Side-chain swaps in a nanobody against a selenoprotein W-related protein

A helical methionine, with basic residues nearby, marks the site addressed here on the selenoprotein W-related protein of Oxalobacteraceae. All structures and binding effects below come from computation, and none has been measured.

Target sequence: MTTVQLMTVREIRKAGSGMLGEWIAVQDAQGSYKVRCGDIELCTVNGKKTRKFRSLDVLRQALKEEIGVTEFRVQEEQT

Starting nanobody: QVQLQQSGGGLVQAGGSLRLSCAASGRTDDIYAMGWFRQAPGKEREFVGGIILDLDFTTYADSVRGRFTISRDDAKATVYLQMNSLKPEDTAVYYCATRDTGEYYSPGDDGAIWGQGTQVTVSS

Backbone model:
């Protein structure tokens, strides 16, 4: 069974975003997005909470500028 | 600089097992994560699995989850890929890779350091 590993932008940059697998934006029922890469989930620095994005445009820009990810899939969260 | 030397691989029948090795030399204290990748003829290179060393955390592509296991031997600065229940579709050249030290980032460019590649052939 897989365990979700929370990782900050700094930690992802240290590992190299290309070393971690395929990137996926996951939309919840509220229309917000979180970011997954296999068993990894993008989190905030303070409190290590799941980082949420209000739109794909904001998410795309953050992934590109913060961790160098320009290709990702979009999924809806399974309930 | 970090250099990666791969070993292992070869020809095995379906259902068999192989263990690949990726030995790091040089500035190995700068290595935070190691990834395994593979490229089959006519296909794009794909992620197989990775390990984040300080966390002892491993992650795998869905296609190999449950069959492949990544482990390490810190004394030898070596990471292993144990491949079990091999299938013909696992046939590929396997590469290990790491990113050199520090925080850096360039959109669309990963700057990885790669091992030389190891052929794995699984016959049916």

Numbering runs sequentially along each chain, without an antibody scheme. Each round modifies the parent sequence, the best design so far, and swaps carry forward only where stated.

Round 1 makes I52L/F57N in CDR2, where I52 rests on target M7 and L20, and F57 on target Q5, D39 and I40. The variant shows a large loss of predicted affinity. No reliable complex emerges, possibly because hydrophobic packing is lost, though neither swap is isolated.

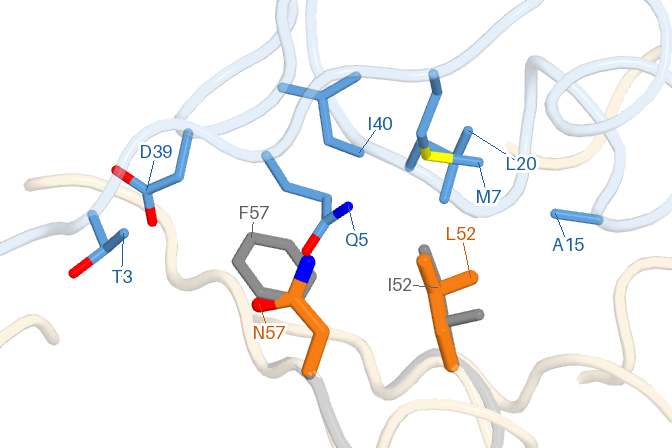
I52L/F57N laid onto the parent's pose near target M7, L20 and I40, with old side chains gray, new ones orange and target residues blue. The close-ups each come from a single predicted structure, whose polar contacts are dashed; some don't hold up in repeat predictions, and the text doesn't count them.

Round 2 makes T59V/P107M. T59 in CDR2 hydrogen-bonds to the backbone and side chain of target D39, while P107 in CDR3 has no stable partner. Following these swaps, the nanobody is expected to bind less tightly. V59 meets target I40 and M107 meets E65, which probably fails to compensate for the missing threonine hydroxyl.

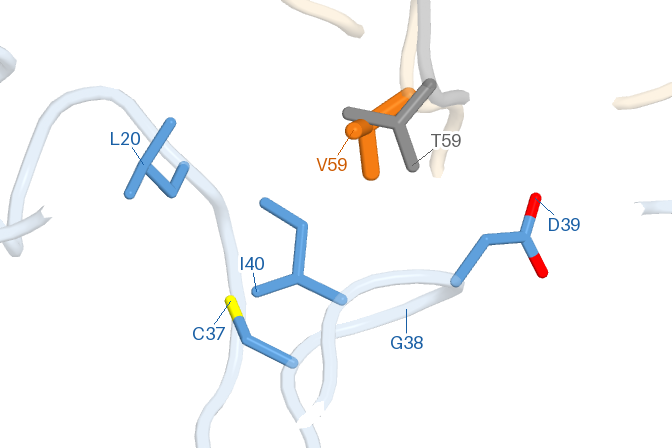
T59V beside target G38, D39 and I40.

Round 3 makes F57R alone, replacing the ring that covers target Q5, D39 and I40. The variant's modelled grip is far looser than before. It has no dependable binding pose, suggesting that an aromatic ring serves this patch better than a positive charge, despite the nearby aspartate.

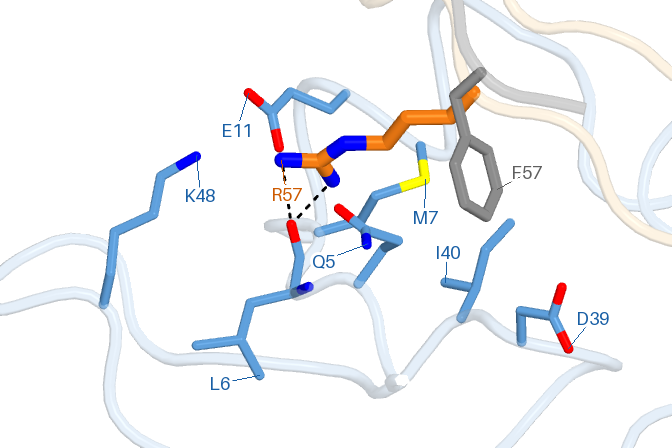
F57R with target Q5, D39 and I40.

Round 4 builds T98I/A112V from the parent sequence, at CDR3 positions that graze target M19. The variant is predicted to be neither stronger nor weaker. V112 now lies against M19, I98 stays marginal, and binder D54 gains a salt bridge to target K14. These added contacts leave the tie unexplained.

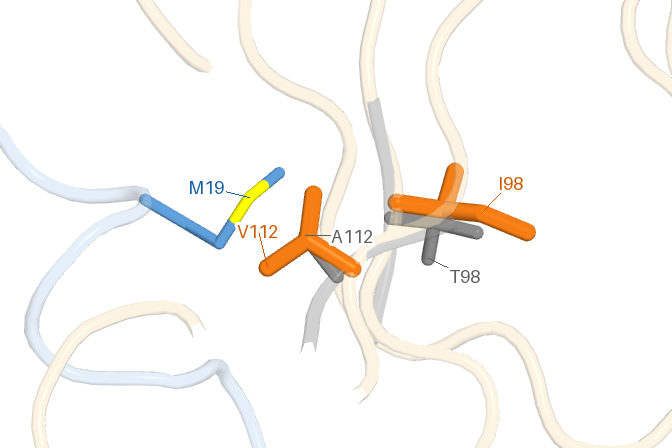
T98I/A112V around target M19.

Round 5 makes Y32L/F57Y/Y105R/P107M. Y32 in CDR1 touches target K14 and A15, F57 covers its strand patch, Y105 in CDR3 touches target R13, I67 and G68, and P107 is unengaged. The combination seems to leave predicted affinity intact. Y57 hydrogen-bonds to the target backbone at C37 and D39, while L32 keeps only K14, R105 skims R13 and M107 finds no partner. Gains and losses may cancel.

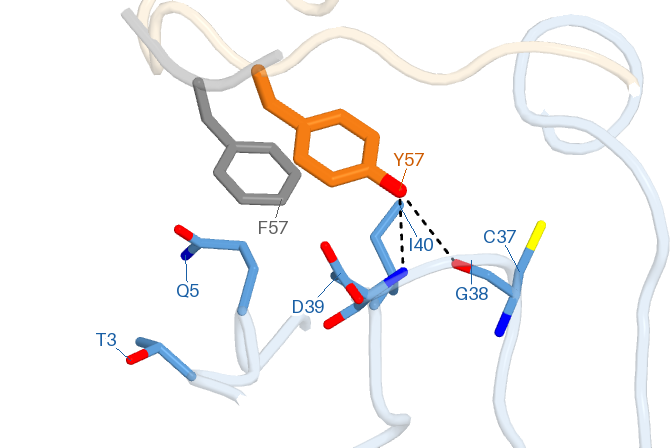
F57Y near target C37, D39 and I40.

Round 6 makes Y32H/T59A/G108F/D110Y. Y32 contacts target K14 and A15, and T59 bonds to D39. In CDR3, G108 brushes target G68, and D110 brushes G16 through G18. What the variant does to computed binding is reduce it sharply. No convincing pose remains. Losing the T59 hydroxyl or crowding position 108 could contribute, but the effects cannot be separated.

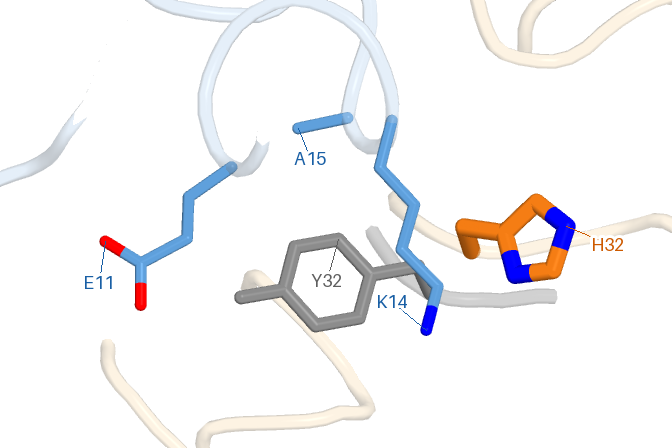
Y32H near target E11, K14 and A15.

Round 7 makes Y32E alone, exchanging the ring on target K14 and A15 for a carboxylate. The result is a loss of predicted affinity. E32 touches K14 without a salt bridge, binder I52 picks up A15, and framework F37 leaves target M19. Tyrosine's broad surface appears more useful here than a complementary charge.

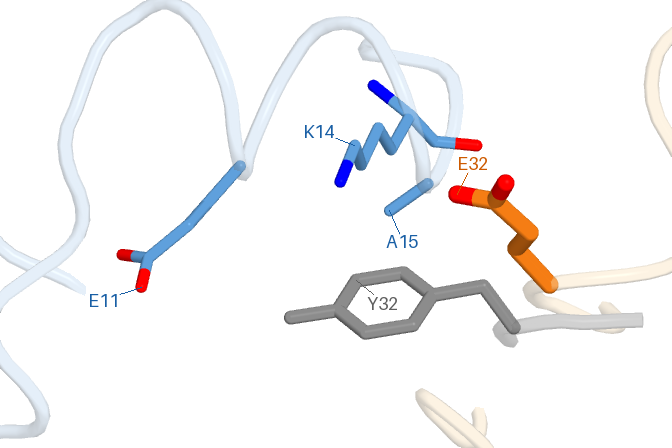
Y32E beside target E11, K14 and A15.

Round 8 makes A33T/D54E/P107L/D110E. A33 in CDR1 sits on target A15, D54 in CDR2 and P107 lack stable partners, and D110 skims target G16 through G18. Following these swaps, the nanobody is expected to bind more tightly, and all four enter the parent sequence.

T33 hydrogen-bonds to the target's A15 backbone and reaches M19, E54 forms a salt bridge with K14, and L107 lies against R13 and I67, while E110 is unengaged. Elsewhere, binder I52 meets target A15, R99 meets M19, and the G108 backbone bonds to S17. The added hydroxyl, longer acid and larger hydrophobe are all plausible contributors.

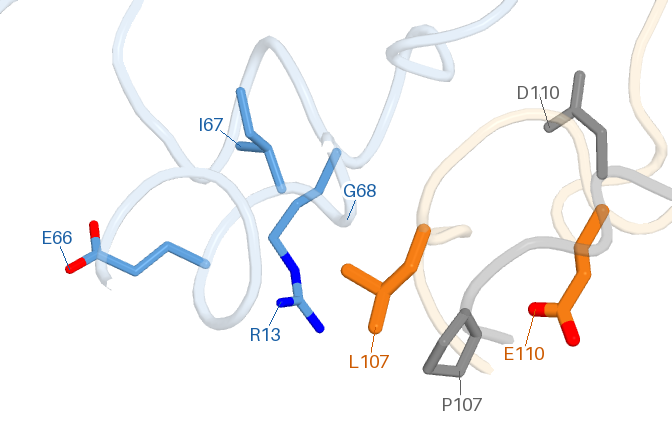
P107L/D110E near target R13 and I67, with the old binder laid onto the new pose.

Round 9 makes Y32V/G50E, changing the tyrosine on target K14 and A15 and a CDR2 glycine at the edge of target M19. The variant's predicted grip is much looser than its parent's. The complex cannot be placed reliably. A charge beside hydrophobic M19 and L20 may be costly, as may losing the ring.

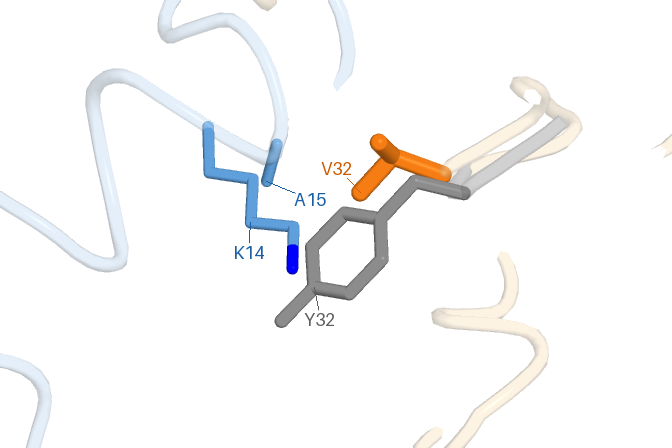
Y32V laid onto the parent's pose beside target K14 and A15.

Round 10 builds G50V from the parent sequence, changing only that glycine near target M19. The variant is the stronger predicted binder and becomes the parent sequence. V50 contacts target L20, although binder I52 gives up A15. A compact hydrophobe probably fills space that glycine leaves empty.

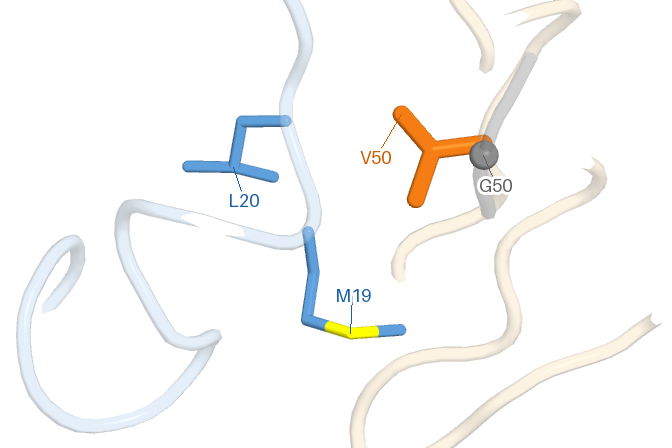
G50V beside target M19 and L20.

Round 11 makes E103S/A112I at CDR3 positions with no lasting target contact in the parent sequence. The pair seems to enhance predicted affinity and is carried forward. I112 presses against target M19, while binder R99 leaves M19 and hydrogen-bonds to the target's R13 backbone. S103 remains unengaged, so isoleucine is the likelier contributor, though it is not tested alone.

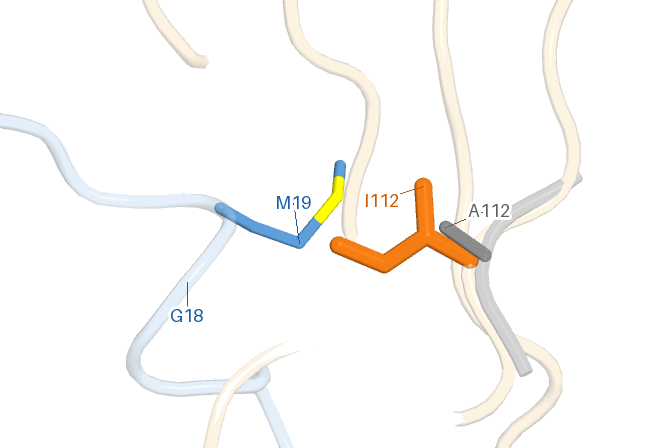
A112I beside target G18 and M19.

Round 12 makes R99L/L107P in CDR3. R99 bonds to the target's R13 backbone and touches G16, while L107 covers target R13, I67 and G68. What the pair does to modelled binding is reduce it. Both new residues make only glancing contacts, and binder Y105 moves onto R13. Leucine cannot supply arginine's side-chain hydrogen bond, and proline probably lacks reach.

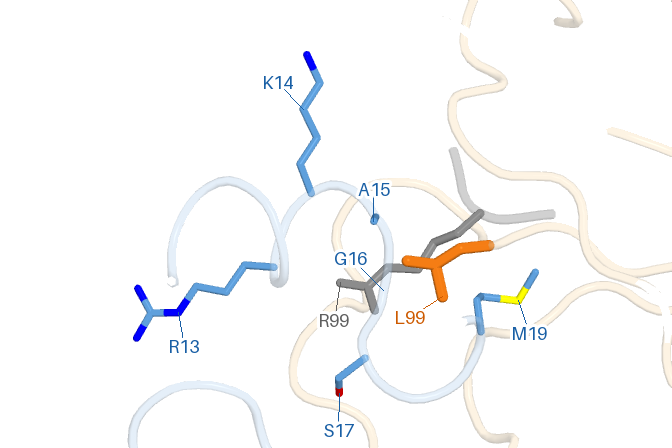
R99L near target R13, G16 and M19.

Round 13 makes M34A/F57Y/T59K/L107D. M34 in CDR1 grazes target M19, F57 and T59 hold the D39 region, and L107 covers R13, I67 and G68. The variant shows a loss of predicted affinity. A34 stays peripheral, Y57 adds a hydrogen bond to target D39, K59 bonds instead to the L20 backbone, and D107 only skims G68. Framework R65 loses its salt bridge to D39, and binder G108 its bond to S17. Positions 59 and 107 look the likeliest causes.

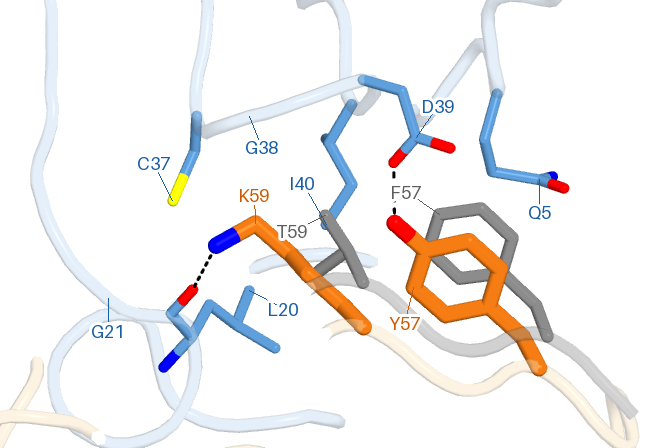
F57Y/T59K with target L20, C37 and D39.

Round 14 makes Y32R/V50Y, where Y32 lies on target K14 and A15, and V50 on L20. The variant's computed grip is far looser than before. No trustworthy pose results. Tyrosine may overfill the space that accommodates valine, although the change at position 32 could also be responsible.

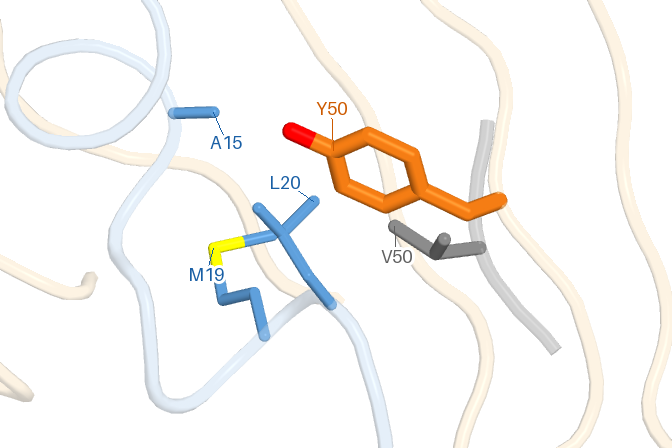
V50Y near target A15, M19 and L20.

Round 15 makes Y32L/R99S/T101I/L107F. Y32 touches target K14 and A15, R99 bonds to R13, T101 in CDR3 brushes K14, and L107 covers R13, I67 and G68. This variant is predicted to be the much weaker binder. F107 preserves leucine's contacts, but L32 loses A15, S99 shifts to target M19, and I101 is unengaged. Since Y32L is also present in the neutral round 5, losing R99 is a reasonable but unproven explanation.

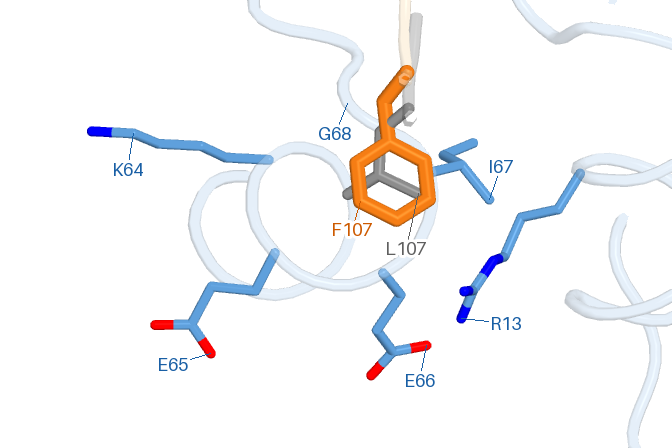
L107F beside target R13, I67 and G68.

Round 16 makes D109Y, at a CDR3 position just touching target G18. The swap seems to leave predicted affinity intact and is not retained. Y109 spreads over target S17, G18, G68 and V69, while binder L107 loses R13 and G108 redirects its hydrogen bond to the S17 backbone. The rearrangement may offset the added packing.

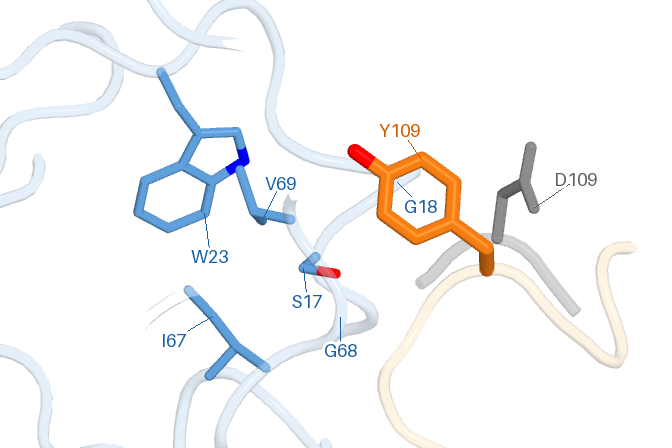
D109Y with target S17, G18, G68 and V69.

The best design is the round 11 variant, carrying A33T/G50V/D54E/E103S/P107L/D110E/A112I. Its interface is modelled with confidence, and its predicted binding is far better than that of the starting nanobody.

Final sequence: QVQLQQSGGGLVQAGGSLRLSCAASGRTDDIYTMGWFRQAPGKEREFVGVIILELDFTTYADSVRGRFTISRDDAKATVYLQMNSLKPEDTAVYYCATRDTGSYYSLGDEGIIWGQGTQVTVSS

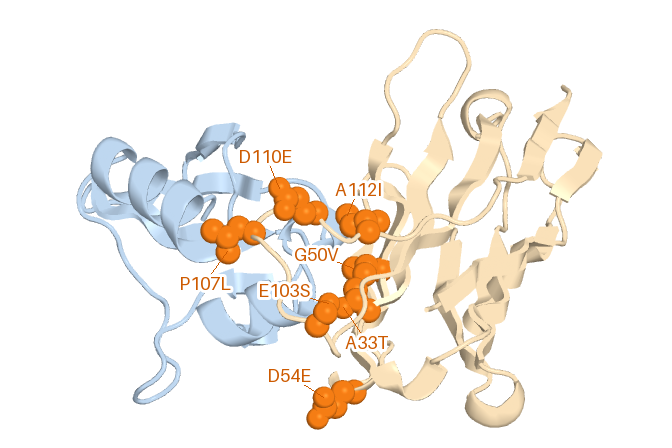
The final complex, with the target pale blue, the binder pale orange and side chains that differ from the start as orange spheres.

The predictions favor hydrophobic enclosure of target M19 and L20 by binder F37, F47 and A97, joined by valine at 50 and isoleucine at 112, with I52 on nearby target M7. At target D39 and I40, they favor an aromatic residue at binder position 57, a threonine hydroxyl at 59 and the charge of R65. Along target R13 through A15, the preferred binder offers tyrosine at 32, side chains that bond to the backbone at 33 and 99, and glutamate at 54, while leucine at 107 spans target R13 and I67. Changes to avoid, several seen only in combination, are nonaromatic polar residues at 57, loss of the hydrogen bonds from 59 or 99, an acid at 32, 50 or 107, and a bulky ring at 50.